# Nanobody substitutions against a Thermoprotei CRM domain protein

The target is a CRM domain-containing protein from Thermoprotei.

Target sequence: MSSEKEFRRKLERRDVNRIMSTEKAVIRIGVKGLTEGLLNEIKRQLNARGVIKIRVLKSVREKITEEDLKEFLRKINARIISRRGYVYLVAKT

Starting nanobody, numbered sequentially along the chain: QVQLQESGGGLVAAGGSLRLSCAASGNTSDISVVGWYRQAPGKERELVASITILDLTNYADSVKGRFTISRDNAKNTVYLAMASLKPEDTAVYYCAAVANKDIVFLRPKEEEYDYWGQGTQVTVSS

Structure prediction before any mutation:
Amino acid sequence: MSSEKEFRRKLERRDVNRIMSTEKAVIRIGVKGLTEGLLNEIKRQLNARGVIKIRVLKSVREKITEEDLKEFLRKINARIISRRGYVYLVAKT
Amino acid sequence: QVQLQESGGGLVAAGGSLRLSCAASGNTSDISVVGWYRQAPGKERELVASITILDLTNYADSVKGRFTISRDNAKNTVYLAMASLKPEDTAVYYCAAVANKDIVFLRPKEEEYDYWGQGTQVTVSS
């Protein structure tokens, strides 16, 4: 039982690293910022995909901190599970 | 058009508390962010706290743990609860609003605020 959970945990980490390095972002956060519409779209994509990649575009990086994004995602019971620069991997809590 | 009216300012002893109110009237459904700014004599105006229509909040480091921003949508009012006040909190306090429900940033630049109140004086005596 514990070794199966450890294997699944390792496999998930390997998949996270691959996704972060190769996959295109599903959601891009741009000039409109952290709107209700964006929150609803993230929720829809998480329901469909389980884990999604979100990119904060260069034009708004100084306006949106990681803490802002965390609080925003908490509204839909989502959390950041990995970060590479301004690209975030997000899953349901 | 949106009008903002601050209230709740006054003179208070150090360590005391005040609650500021920012009442909005007019076409308030377009408001996406409300911020509280303050300006002490001889200083530049600075952000104190902000709140979005999704209740995301931001605080200046100098007020974290002492000030709380909140809103009452039914009353179209945003509050700034100030506790453990210090003489350095003495300033004119302004509320400001971004009126574009389609663009929501917790940290708008000062020039992005469309409406400003007249200000309310807060004086903290030692």

All structures and binding effects described here come from computation, not experiment.

## 1. L56Y/R107T

The binder's Leu56, in CDR2, rests against target Leu34, Glu71 and Phe72. Its Arg107, in CDR3, touches Thr65 and forms a salt bridge with Asp68 of a target helix.

The pair is predicted to impair binding, and the starting design remains the incumbent. The mutant cannot be placed reliably on the target. Crowding by tyrosine or loss of the salt bridge could be responsible.

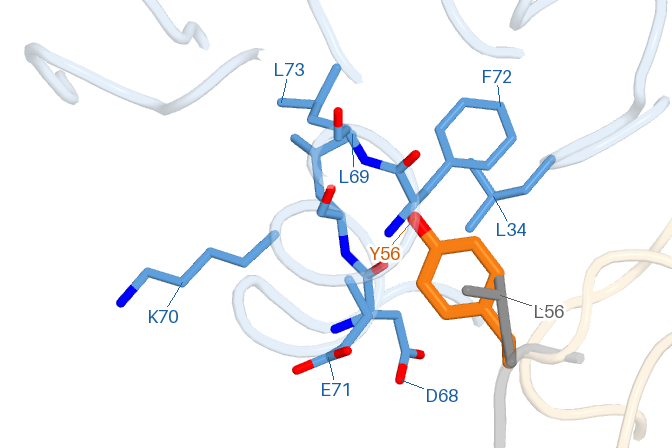
L56Y, overlaid on the earlier pose near Leu34, Glu71 and Phe72, with the old side chain gray, the new one orange and target residues blue. Here and below, any dashes link polar atoms that lie close in one sampled model; some don't hold up in repeat predictions, and the text doesn't count them.

## 2. V104Y/L106Y

In CDR3, Val104 makes backbone-to-backbone hydrogen bonds with target loop residues Lys32 and Leu34 and contacts Thr35. Leu106 only grazes target Asp68.

This mutant is expected to be a weaker binder. Its position is uncertain, perhaps because one or both rings prevent the backbones from pairing.

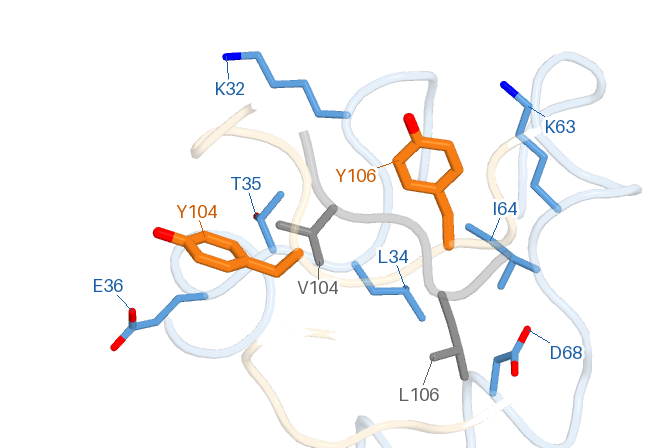
V104Y/L106Y with target Lys32, Leu34, Thr35 and Asp68.

## 3. L106F

Only the binder's Leu106 changes, at its light contact with target Asp68.

Phenylalanine is predicted to be damaging, and no dependable binding mode emerges. So small a contact hardly explains this, though a rigid ring might disturb CDR3's shape.

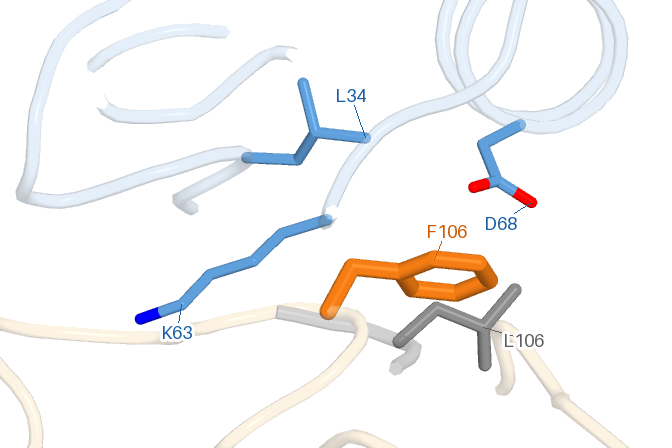
L106F with target Leu34, Lys63 and Asp68.

## 4. F105I

The binder's Phe105 nestles among target Val31, Lys32, Gly33, Val60, Lys63 and Ile64.

Isoleucine is predicted to destabilize the complex, leaving the docking unresolved. Hydrophobicity alone seems insufficient: a shorter, branched side chain probably cannot fill the space that the flat ring occupies.

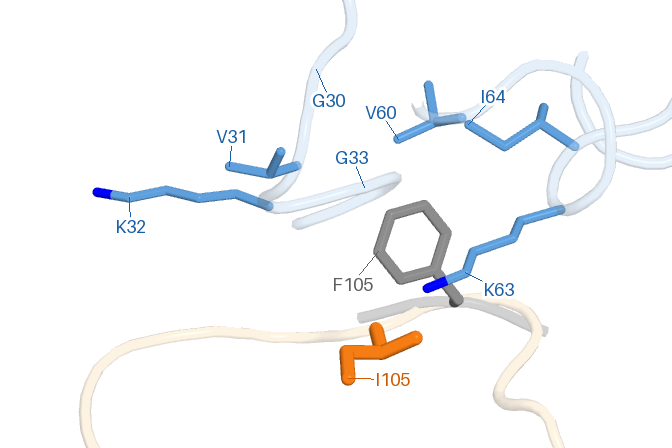
F105I, overlaid on the earlier pose near target Val31, Val60 and Ile64.

## 5. R107S

The binder's Arg107, which meets target Thr65 and Asp68, becomes serine.

The result is expected to be a weaker binder, with no trustworthy placement. Serine, like the earlier threonine, is short and neutral, so the lost salt bridge is a likely cause.

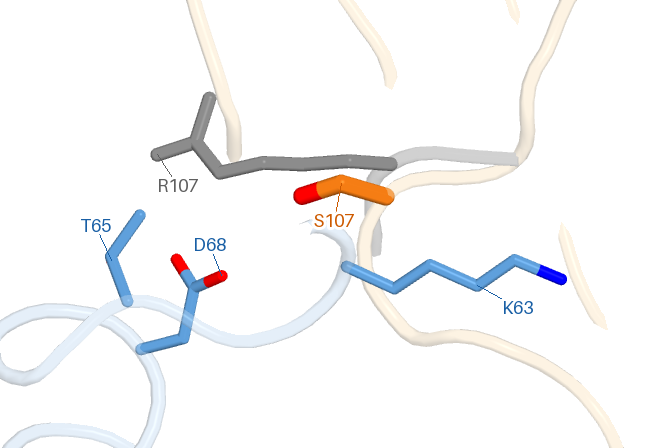
R107S, overlaid on the earlier pose near target Thr65 and Asp68.

## 6. V104W

Tryptophan replaces the binder's Val104, which pairs with the backbone of target Lys32 and Leu34 beside Thr35.

This is predicted to impair binding, and the arrangement of the complex becomes doubtful. An indole may be too bulky where the two backbones approach so closely.

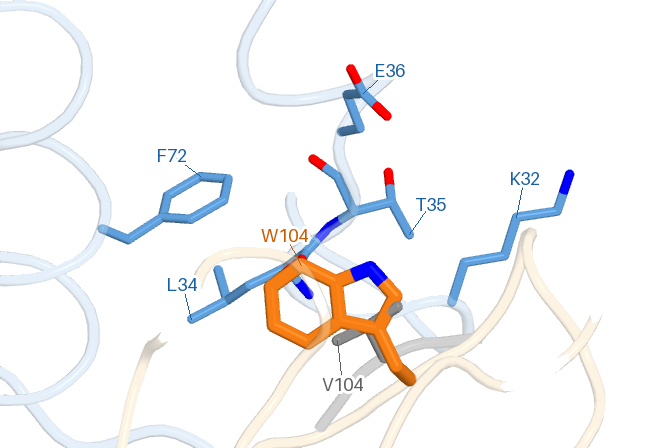
V104W with target Lys32, Leu34 and Thr35.

## 7. L56F/L106F

Both binder leucines become aromatic: Leu56 against target Leu34, Glu71 and Phe72, and Leu106 beside Asp68.

Together they are predicted to be damaging, with no well-defined docking. L106F does this alone, so L56F cannot be judged separately.

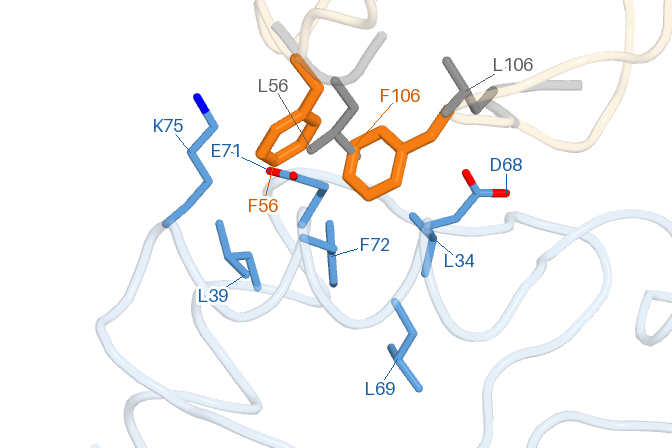
L56F/L106F with target Leu34, Asp68, Glu71 and Phe72.

## 8. I103A

The binder's Ile103, in CDR3, leans on target Lys32.

Trimming it to alanine is predicted to improve binding, and this mutant becomes the incumbent. Ala103 merely brushes Val31 and Lys32, so added contact is not the explanation. Removing a branched hydrophobic group may let the loop settle more comfortably.

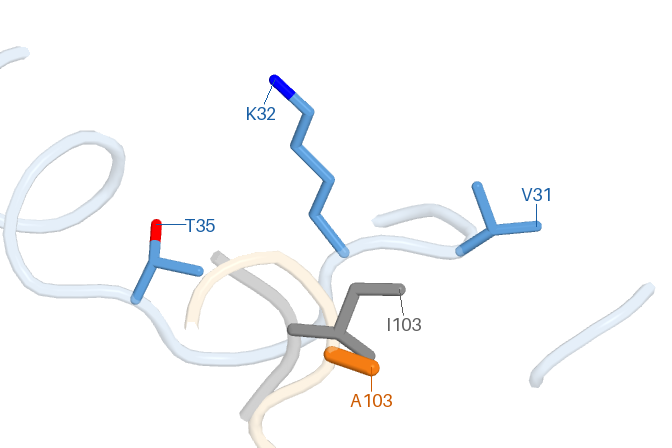
I103A with target Val31 and Lys32.

## 9. D30N/V104I

The binder's Asp30, in CDR1, has no lasting target contact. Val104 now lies against target Leu34 and Thr35, keeping its backbone hydrogen bonds.

The combination is predicted to be advantageous, and both substitutions join I103A in the incumbent. Asn30 still makes no persistent contact, while Ile104 retains the hydrogen bonds and touches Thr35. These contacts do not explain the gain, and neither substitution can take the credit alone.

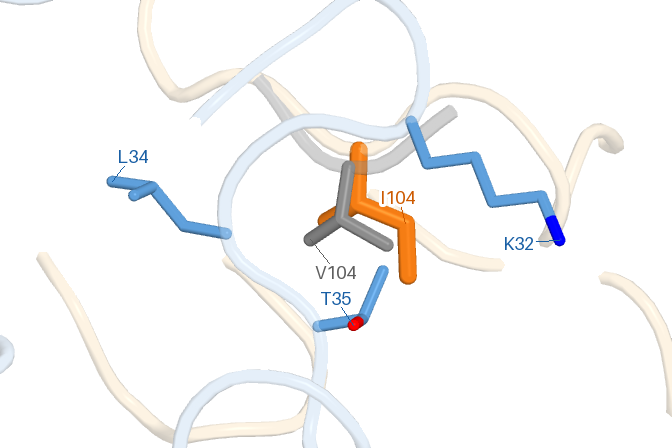
V104I with target Lys32, Leu34 and Thr35.

## 10. I104Q

Glutamine replaces the binder's Ile104, which contacts target Thr35 and pairs with Lys32 and Leu34.

A weaker binder is expected. Gln104 preserves those interactions, and binder Asp102 even gains contact with Lys32. The contacts leave the decline unexplained, but valine and isoleucine, both branched at the beta carbon, may better support an extended backbone.

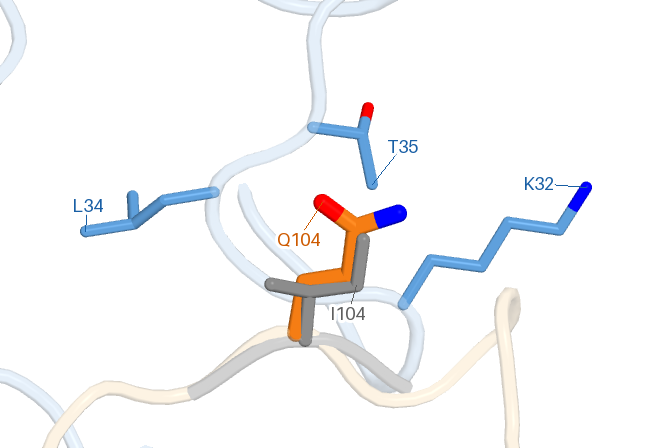
I104Q with target Lys32, Leu34 and Thr35.

## 11. F105N

The binder's Phe105, between the target's Val31 loop and Val60, Lys63 and Ile64, becomes asparagine.

This is predicted to destabilize the complex severely, and no credible binding mode remains. As with isoleucine, the missing ring probably leaves the site underfilled, and a polar amide suits its greasy side chains poorly.

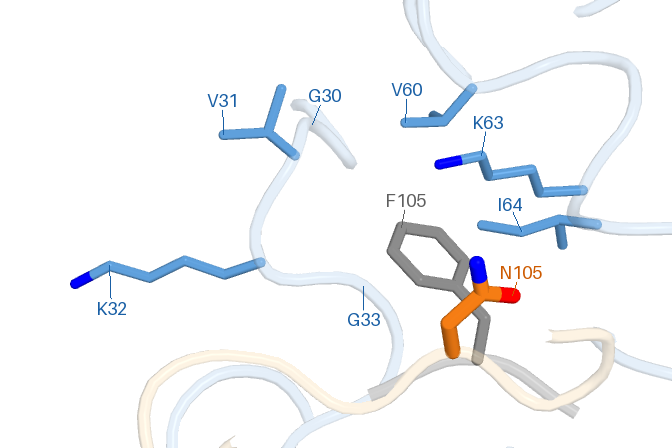
F105N, overlaid on the earlier pose near target Val31, Val60 and Ile64.

## 12. D102M

The binder's Asp102, in CDR3, just skims target Val31 and Lys32.

Methionine is predicted to be highly damaging. It makes the same faint contacts, so packing offers no explanation. The lost negative charge may matter near Lys32, although no salt bridge is seen.

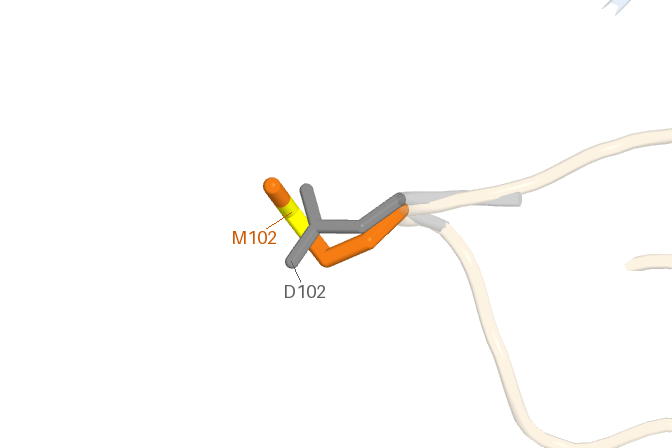
D102M, with no target residue close enough to draw.

## 13. I104G/L106F

The binder's Ile104 pairs with the target's Lys32–Leu34 backbone, while Leu106 now sits against Asp68.

The mutant is expected to be a much weaker binder and cannot be docked with confidence. Glycine may loosen the paired segment, but L106F was already unfavorable in the starting design, so their shares are unclear.

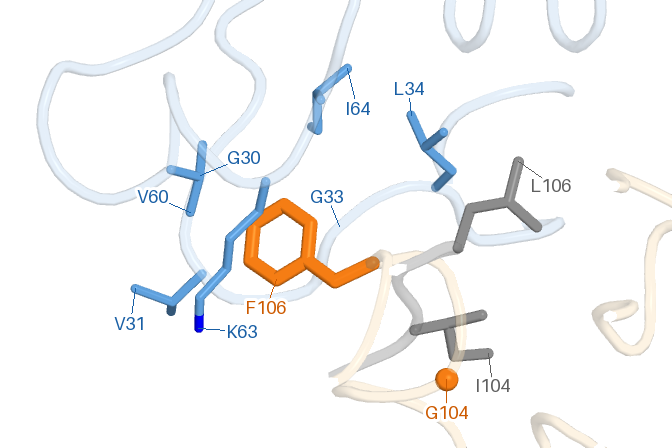
I104G/L106F, overlaid on the earlier pose near target Val31, Leu34 and Lys63.

## 14. D102Y

Tyrosine replaces the binder's Asp102 at the fringe of target Val31 and Lys32.

It is predicted to impair binding sharply. Tyr102 only glances off Lys32, so the ring seems to offer little in exchange for the charge.

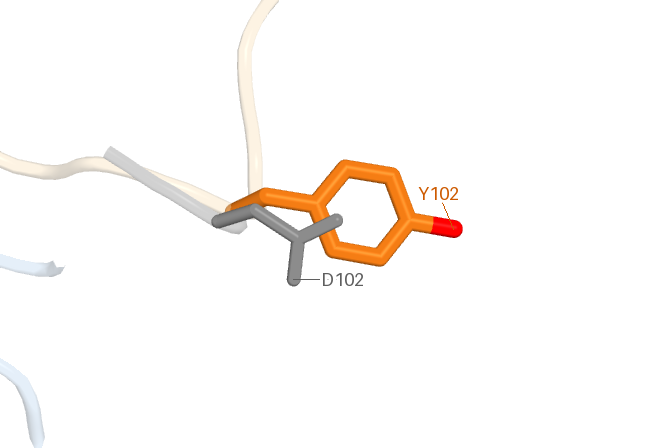
D102Y, with no target residue close enough to draw.

## 15. D102E

The binder's Asp102, lightly touching target Val31 and Lys32, is lengthened by one methylene.

Glutamate is predicted to be tolerated, with essentially no change, and the incumbent keeps aspartate. Glu102 has the same marginal Lys32 contact as tyrosine but fares far better, suggesting that charge matters more here than packing.

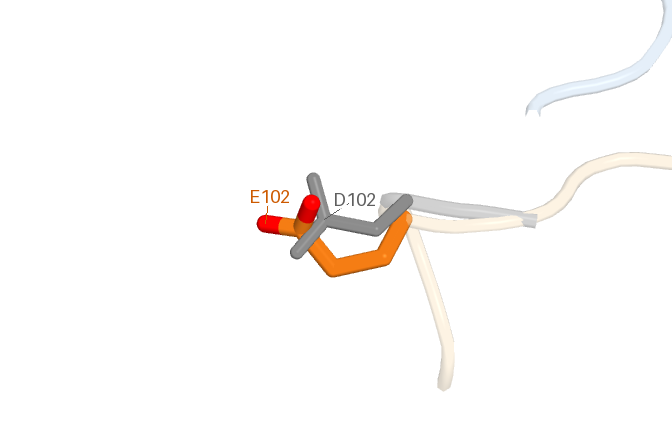
D102E, with no target residue close enough to draw.

## 16. A103R

Arginine replaces the binder's Ala103, which makes slight contact with target Val31 and Lys32.

This is predicted to stabilize the complex substantially, giving a new incumbent. Arg103 lies near target Lys63, a like-charge pairing that would not explain the gain. However, binder Asp102 now presses against Lys32 and Ile104 against Leu34. Arginine may help seat the loop, and like alanine it avoids isoleucine's branching near the backbone.

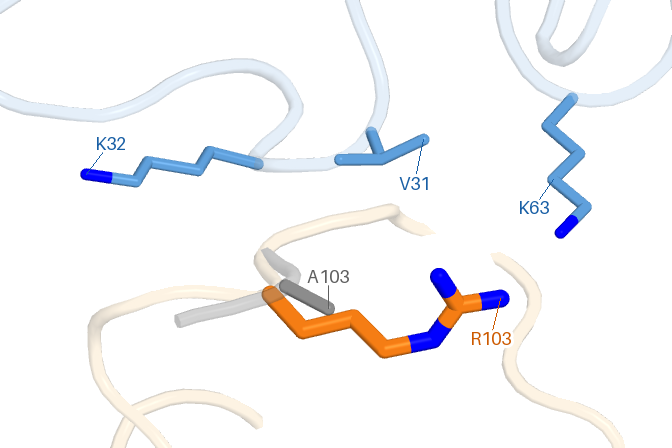
A103R with target Val31, Lys32 and Lys63.

## What the predictions favor

The best design carries D30N/I103R/V104I relative to the start. It is expected to be a much stronger binder, with a confidently modelled interface.

Final sequence: QVQLQESGGGLVAAGGSLRLSCAASGNTSNISVVGWYRQAPGKERELVASITILDLTNYADSVKGRFTISRDNAKNTVYLAMASLKPEDTAVYYCAAVANKDRIFLRPKEEEYDYWGQGTQVTVSS

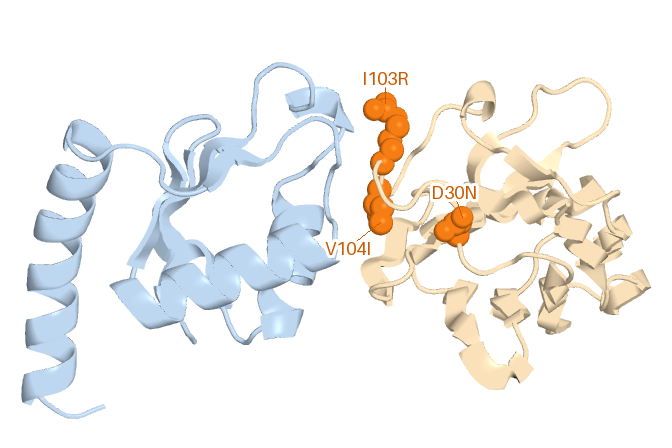
The final complex, with the target pale blue, the binder pale orange and side chains that differ from the start as orange spheres.

The predictions favor a CDR3 that pairs its backbone with target Lys32 and Leu34 through a compact, beta-branched residue at 104, isoleucine in the best design. Phe105 should fill the site around target Val31, Val60 and Ile64, and Arg107 should reach Asp68. Binder position 102 prefers an acid, 103 does best with arginine among the residues tried, and 106 is best left as leucine.

In CDR2, Leu54 and Leu56 cover target Phe72, with backbone hydrogen bonds from Leu54 to target Lys75 and from Thr57 to target Glu71. Evidence for side-chain preferences here is thin, since Leu56 changes only in double mutants and the other two are untested.

Avoid aromatic rings at 104 or 106, smaller replacements for Phe105, and losing the charge at 102 or 107.